# Nanobody substitutions against a long-chain fatty acid–CoA ligase

The target is a long-chain fatty acid–CoA ligase from Halobacteriales.

Target sequence: MMNVGGENVYPAEVESLLSAHPSVRDVCVISLPHSIKGAAPVALVIADETSEEEIKQFALNNGPAYAHPRRVLFVPTLPLSGTGKIDRLAAKDIALQHFPDPL

Starting nanobody (VHH), numbered sequentially along the chain: EVQLVESGGGLVQPGGSLRLSCAASGGTSSRNVMGWFRQAPGKEREFVAAIVMSNGFAAYADSVKGRFTISADNSKNTAYLQMNSLKPEDTAVYYCAKRDFGEPRDWGQGTLVTVSS

Computed backbone of the complex, before any changes:
Amino acid sequence: MMNVGGENVYPAEVESLLSAHPSVRDVCVISLPHSIKGAAPVALVIADETSEEEIKQFALNNGPAYAHPRRVLFVPTLPLSGTGKIDRLAAKDIALQHFPDPL
Amino acid sequence: EVQLVESGGGLVQPGGSLRLSCAASGGTSSRNVMGWFRQAPGKEREFVAAIVMSNGFAAYADSVKGRFTISADNSKNTAYLQMNSLKPEDTAVYYCAKRDFGEPRDWGQGTLVTVSS
Repeated sequence: MMNVGGENVYPAEVESLLSAHPSVRDVCVISLPHSIKGAAPVALVIADETSEEEIKQFALNNGPAYAHPRRVLFVPTLPLSGTGKIDRLAAKDIALQHFPDPL
Repeated sequence: EVQLVESGGGLVQPGGSLRLSCAASGGTSSRNVMGWFRQAPGKEREFVAAIVMSNGFAAYADSVKGRFTISADNSKNTAYLQMNSLKPEDTAVYYCAKRDFGEPRDWGQGTLVTVSS
């Protein structure tokens, strides 16, 4: 769970929303620091042909605005743990490398 | 091997309703998305609606929002599409689709929906 400008956002719910997008094959949502909101969702996405803006707009059309991913990072694979499940800590590290400053 | 059995298509007058169903068998994991795409004559296949089977989260194309409702019965691995206020432009072959997370999408054979006077 993250708090986005006073609203509770659960990464799994944003992942469910984005998983419904026709071009998205898999997704991991993590929180990054946001200078105004405190935290914001960021999505790492394995997808067919699409854009960050299309994914953000899909989220705005199908869910609450405060929960939409502020950034989308397209990746060829998602980091996995030794058990084969998505490694959220590794995913957050990848996202921080691409977005090192508060959003 | 995933198999999808679709039903519920047919002929209906404008303003009418239909309910499609799609039952999945085989290869099913707990993390999957079911939904519908449609293809009208001479047009590309387009997204209609999808539901995340584990928790019931639903998403819709703008053209059907407010008129169509997707739902799921997890115990039967079945998704339903309630189509209300049907218009002639909803006429298409409706394809059920299922995707386990990280995998390619599987497709049903399609069911024809015709909205005409």

All structures and binding effects here are computational predictions, with no experimental measurements behind them.

## The CDR loops around target residues 16–25, Phe58 and Asn62

The A59I mutant, altered in CDR2, is predicted to bind far less tightly than the starting design. Binder Ala59 rests against Phe58 and Asn62 on a target helix. With isoleucine there, the nanobody cannot be placed reliably on the target, which suggests that a space suited to a methyl group cannot take a larger, branched side chain. The starting sequence remains the working design.

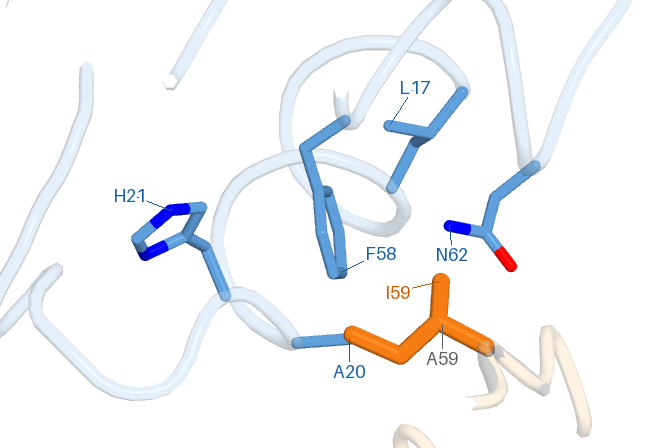
A59I, with the old side chain in gray, the new one in orange, and target Leu17, Ala20, His21, Phe58 and Asn62 in blue. These views use one predicted model apiece and draw its polar contacts as dashes; the description keeps to bonds found in a majority of the models.

Against the target, the form combining V33S in CDR1 with R99M in CDR3 is computed to perform far worse than the working design. Binder Val33 contacts target Ser19, while binder Arg99 hydrogen-bonds to the backbone of target Ser19, Val24 and Arg25. Methionine cannot donate those bonds, and serine offers less nonpolar surface than valine. No dependable complex emerges, and either substitution could be responsible.

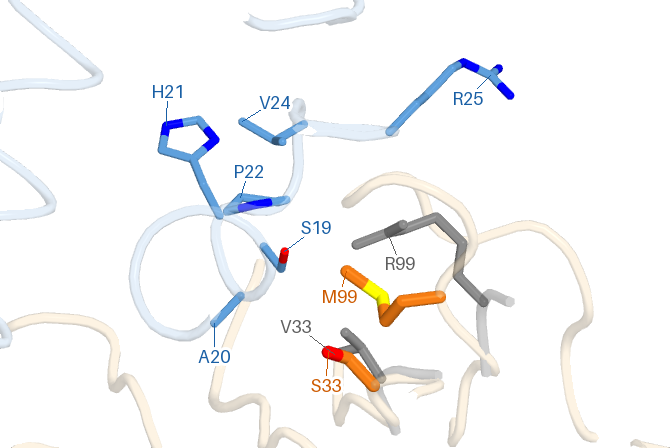
V33S and R99M overlaid on the earlier pose, near target Ser19, Val24 and Arg25.

The mutant pairing F57V in CDR2 with E103D in CDR3 is a better predicted binder than the working design. Binder Val57 keeps the phenylalanine's contacts with target Ser16 and Leu17, so this helical patch appears not to need an aromatic ring. Binder Asp103, like the longer glutamate, only grazes target Arg25. These contacts do not explain the gain or show which substitution supplies it. Both are carried forward.

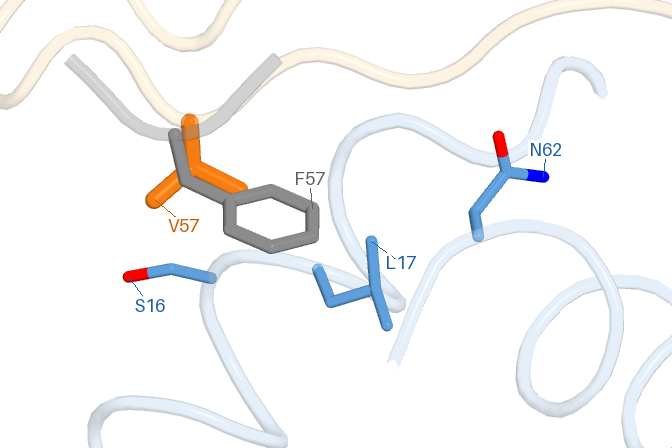
F57V beside target Ser16, Leu17 and Asn62.

The A59L mutant is expected to bind far less tightly than the new working design. Leucine replaces the small side chain that fits against target Phe58 and Asn62, and the binding arrangement becomes uncertain. Leucine branches farther from the backbone than isoleucine yet fares similarly, pointing to bulk as the shared problem. Binder Ala59 stays.

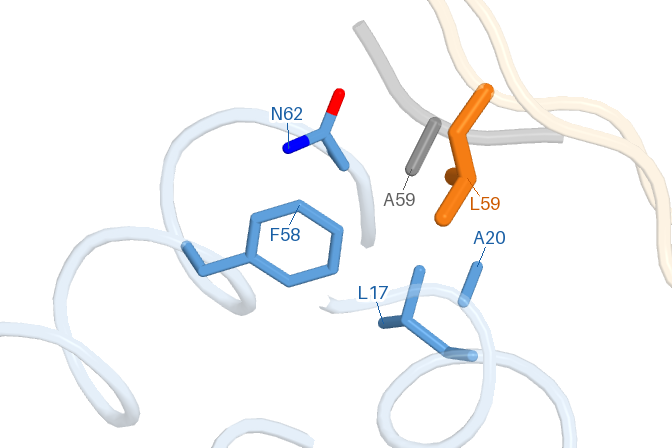
A59L with target Leu17, Ala20, Phe58 and Asn62.

## CDR3 and its neighbors around target Ser19, Pro22 and Arg25

The P104Y form, altered in CDR3, performs worse than the working design in the prediction. Binder Pro104 lightly brushes target Arg25, whereas the tyrosine makes marginal contact with target Ala20 and Pro22. Nearby, binder Arg105 loses both its hydrogen bond and its packing with target Pro22. Binder Arg99 trades its backbone partner Arg25 for target His21, and binder Asp103 settles against Arg25. Removing the rigid proline or adding a large ring may reshape the loop, and the substitution is dropped.

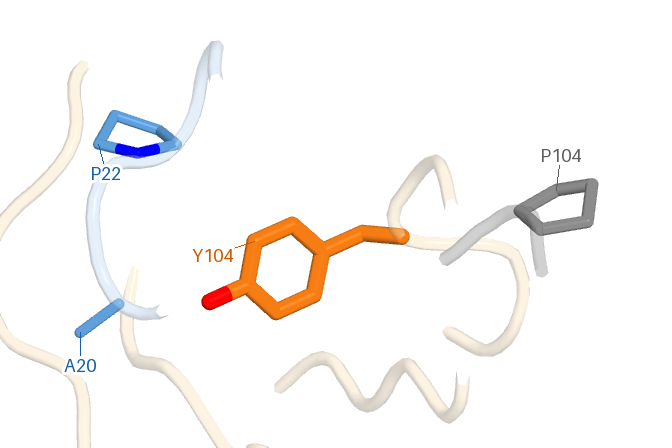
P104Y near target Ala20 and Pro22, with the earlier binder overlaid on the mutant's pose.

R105I, at the next CDR3 position, gives a worse predicted binder than the working design. Binder Arg105 lies against target Pro22 and hydrogen-bonds to its backbone, while isoleucine hardly reaches it. Binder Arg99 also shifts a backbone bond from target Arg25 to Pro22. A shorter side chain with no hydrogen-bond donor seems poorly matched to this target loop, so the working design is unchanged.

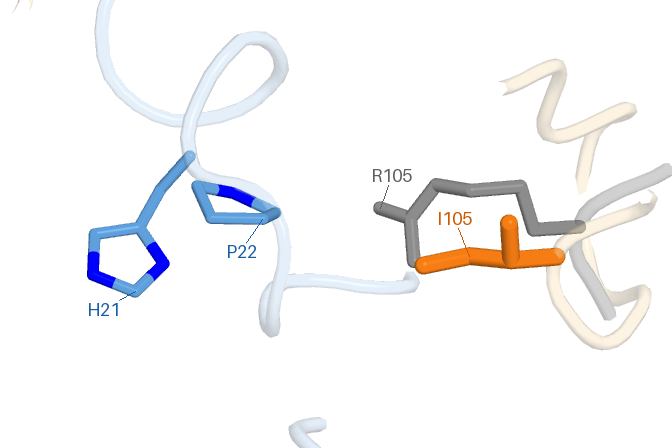
R105I beside target His21 and Pro22.

The mutant carrying A50L in CDR2 and F101S in CDR3 is predicted to bind far less tightly than the working design. Binder Ala50 sits against target Ala20, and binder Phe101 against target Ser19. After the substitutions, no trustworthy placement is found. Leucine may crowd the close alanine pairing, or serine may remove useful nonpolar contact, but the two effects cannot be separated. Neither substitution is kept.

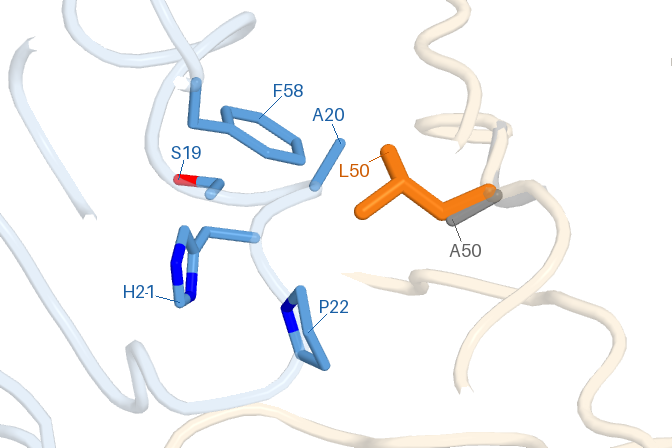
A50L overlaid on the earlier pose, with target Ser19 through Pro22 and Phe58.

Against the target, the V33D form is computed to perform far worse than the working design. Binder Val33 in CDR1 contacts target Ser19, but the mutant docks differently, leaving Asp33 only skimming target Pro76. A plausible cause is the cost of partly burying a negative charge where a nonpolar side chain sat. Valine is retained.

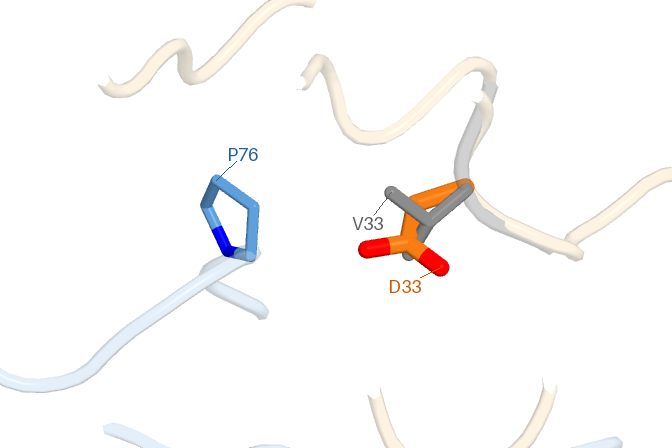
V33D and target Pro76, with the earlier binder overlaid on the mutant's pose.

The CDR3 double mutant R99I and P104I is a far worse predicted binder than the working design. The nanobody moves to another orientation in which neither isoleucine keeps a consistent contact with the target. Gone are the bonds from binder Arg99 to the target backbone and the faint contact of binder Pro104 with target Arg25. The lost bonds are a likely cause, though this pair alone cannot establish that, and both substitutions are discarded.

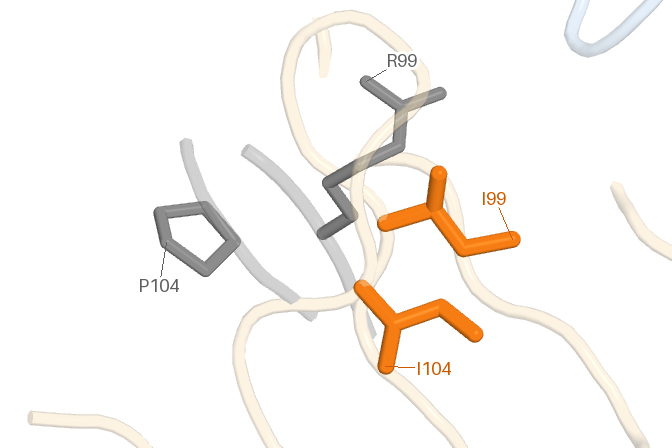
R99I and P104I, with the earlier binder overlaid on the mutant's pose.

## CDR3 at the Arg25–Asp26 strand, and CDR2 at the target helices

The F101I mutant in CDR3 is expected to bind more tightly than the working design. Binder Phe101 leans on Ser19 in a target helix, whereas Ile101 lies against Asp26 in a target strand. The compact, branched side chain may fit better beside this strand, where neighboring binder Gly102 already bonds to target Arg25. F101I joins F57V and E103D in the working design.

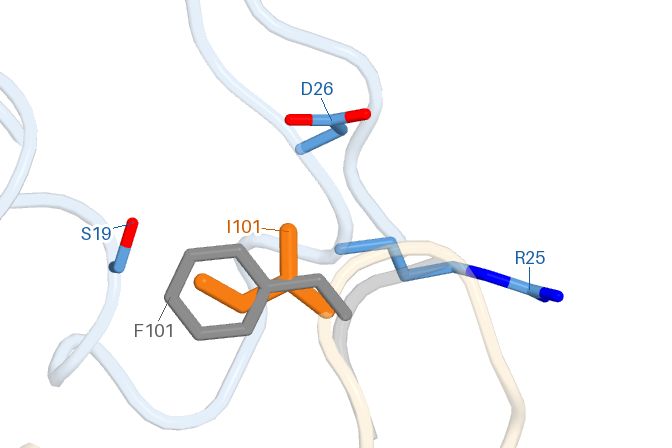
F101I with target Ser19, Arg25 and Asp26.

The form with A58I in CDR2 and G102Q in CDR3 is modelled as performing worse than the working design. Binder position 58 stays peripheral, adding a glancing contact with target Asn62 to one with Leu17. Binder Gln102 preserves glycine's main-chain hydrogen bond with target Arg25 and adds both a hydrogen bond and packing with target Asp26. However, binder Ala50 loses contact with target Ala20. That loss, or strain from replacing a flexible glycine, may outweigh the added contacts. Neither substitution is tested alone, and neither is kept.

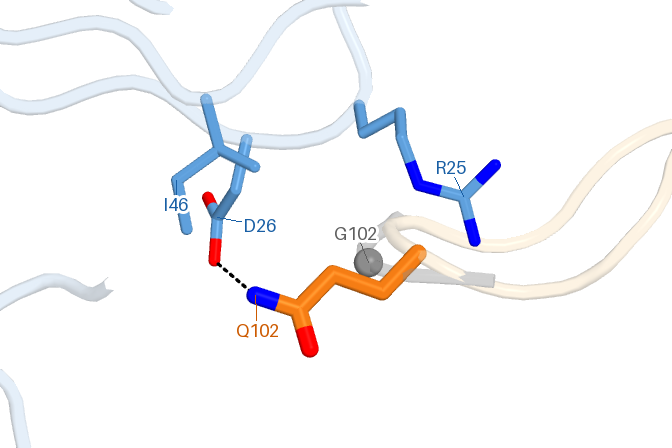
G102Q with target Arg25, Asp26 and Ile46.

Combining R99Y with P104A in CDR3 gives a far worse predicted binder than the working design, with no reliably defined complex. Tyrosine's hydroxyl is unlikely to replace the guanidinium group that bridges the backbone of target Ser19, Val24 and Arg25. Alanine may also loosen the loop where binder Pro104 skirts target Arg25, so the blame cannot be assigned to one substitution. Both are set aside.

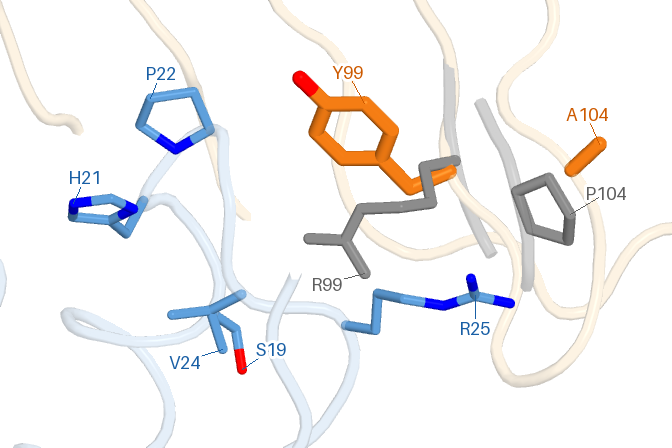
R99Y and P104A overlaid on the earlier pose, near target Ser19, Pro22, Val24 and Arg25.

R99I on its own is predicted to bind far less tightly than the working design. The nanobody again changes orientation, and Ile99 finds no lasting partner in place of the arginine's backbone bonds. Because binder Pro104 is intact, this mutant shows that the substitution at position 99 suffices for a large computed loss. The target's backbone carbonyls probably need donors that a hydrocarbon side chain lacks, and arginine stays.

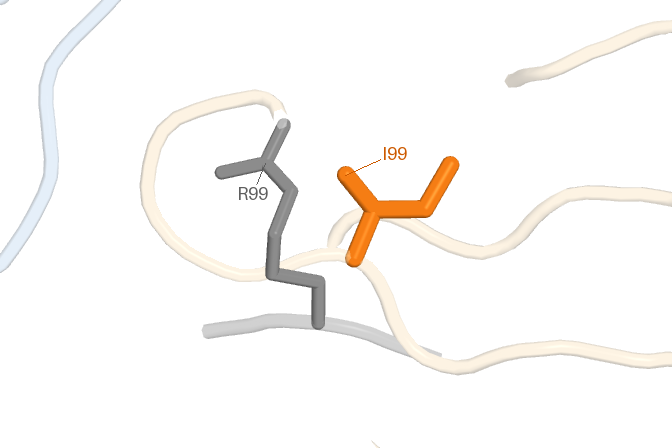
R99I, with the earlier binder overlaid on the mutant's pose.

A59I, now made in the design carrying F57V, F101I and E103D, again performs far worse than the working design in the prediction. The alanine's fit against target Phe58 and Asn62 gives way to an unresolved binding mode. The smaller residue at nearby binder position 57 apparently frees no room for isoleucine, so Ala59 remains.

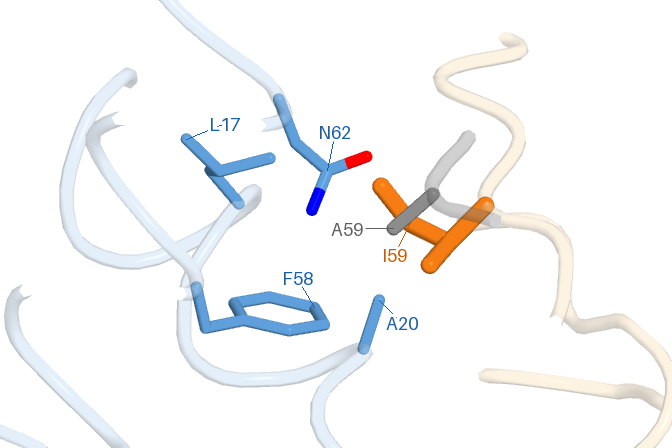
A59I beside target Leu17, Ala20, Phe58 and Asn62.

## The target's Pro22 loop and its flanking helix and strand

The R105W mutant in CDR3 is a better predicted binder than the working design. At this stage binder Arg105 contributes only a hydrogen bond to the backbone of target Pro22. Tryptophan keeps such a bond and also lies against the proline, while binder Pro104 comes into firmer contact with target Arg25. An indole offers both an NH donor and a flat face suited to a proline ring, which could explain why it fares differently from isoleucine. R105W is carried forward.

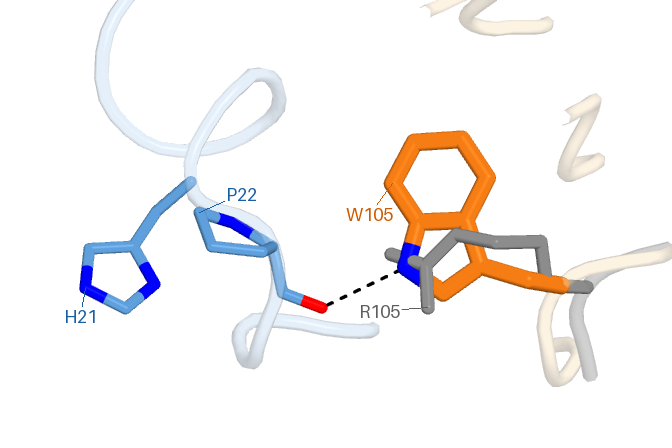
R105W beside target His21 and Pro22.

The R99L mutant is expected to bind far less tightly than the working design. Leucine's side chain cannot hydrogen-bond to the backbone of target Ser19, Val24 or Arg25, and no convincing complex is obtained. This agrees with every other mutant lacking binder Arg99 and suggests that nonpolar bulk cannot stand in for its polar tip. The arginine is retained.

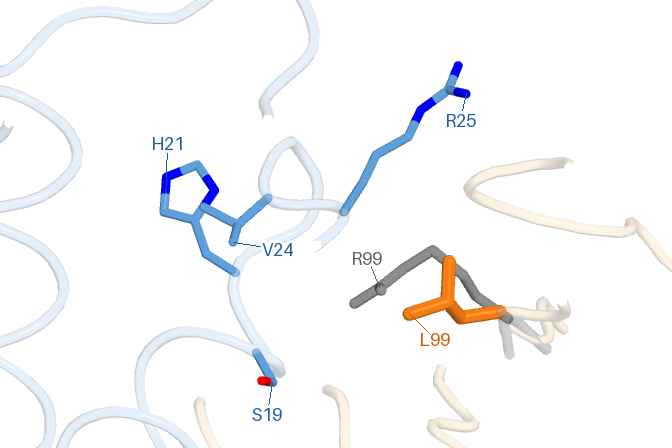
R99L overlaid on the earlier pose, with target Ser19, His21, Val24 and Arg25.

Against the target, the N55Q form in CDR2 is computed to perform about on a par with the working design. Both asparagine and glutamine hydrogen-bond to target Ser16. The site seems to tolerate an extra methylene group without profiting from it, and the working design keeps Asn55.

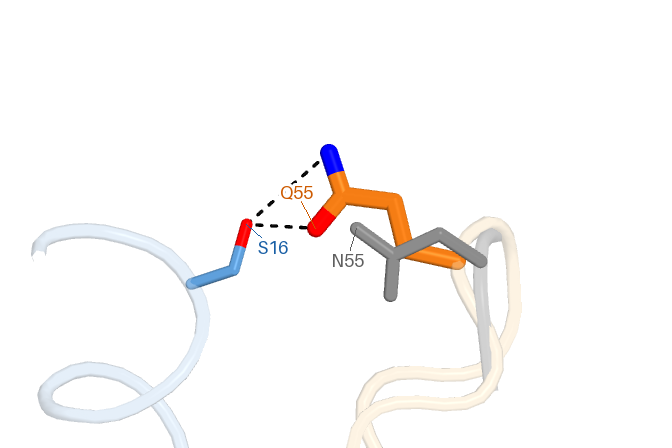
N55Q beside target Ser16.

The I101V mutant is predicted to be about as good a binder as the working design. Valine maintains isoleucine's contact with target Asp26, suggesting that either branched side chain covers enough of this surface. Binder Arg99 gives up its bond to the backbone of target Arg25 and gains bonds to that of His21 and Pro22, with no clear net effect. Ile101 stays.

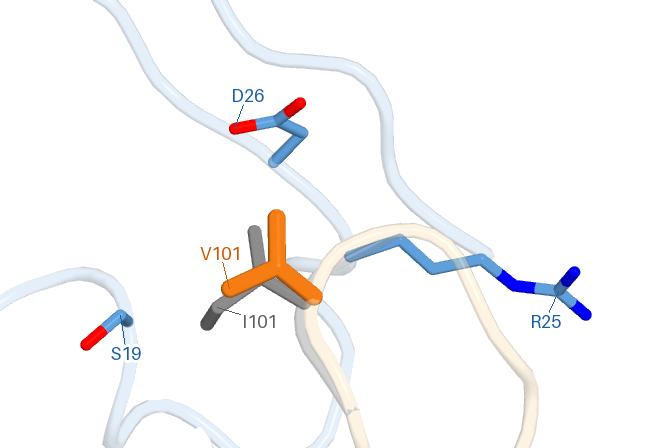
I101V with target Ser19, Arg25 and Asp26.

## The whole interface

The best design overall carries F57V, F101I, E103D and R105W. It is predicted to bind far better than the starting nanobody, and its interface is modelled with confidence.

Final sequence: EVQLVESGGGLVQPGGSLRLSCAASGGTSSRNVMGWFRQAPGKEREFVAAIVMSNGVAAYADSVKGRFTISADNSKNTAYLQMNSLKPEDTAVYYCAKRDIGDPWDWGQGTLVTVSS

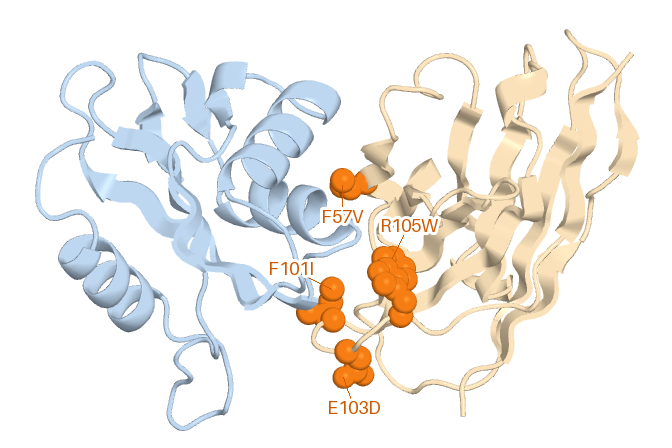
The final complex, with the target in pale blue, the binder in pale orange, and side chains that differ from the start as orange spheres.

The predictions favor a binder whose CDR3 engages the target backbone from Ser19 to Arg25. Binder Arg99 appears central, donating hydrogen bonds to target Ser19, Val24 and Arg25, while binder Gly102 pairs with Arg25 through its main chain. At binder position 105, tryptophan is preferred, apparently because it both bonds to and covers target Pro22. Position 101 suits a branched aliphatic residue, isoleucine or valine, against target Asp26.

Along the target helices, the predictions favor compact CDR2 side chains, above all Ala59 against target Phe58 and Asn62. Binder Ala50 at target Ala20 and binder Val57 at target Ser16 and Leu17 fit this pattern, though their evidence comes only from double mutants. Either amide serves at binder position 55. The framework adds contacts that no mutant probes: binder Phe37 and Phe47 meet target Pro22, with Phe47 also reaching target Phe58. Hydrogen bonds link binder Tyr60 to target Asn62, and binder Asp62 and Lys65 to target Asn61.

In the binder, the predictions argue most strongly against replacing Arg99 with a hydrophobic residue, putting a bulky branched side chain at position 59, or placing aspartate at position 33. Tyrosine at 104 and isoleucine at 105 carry smaller but clear predicted costs.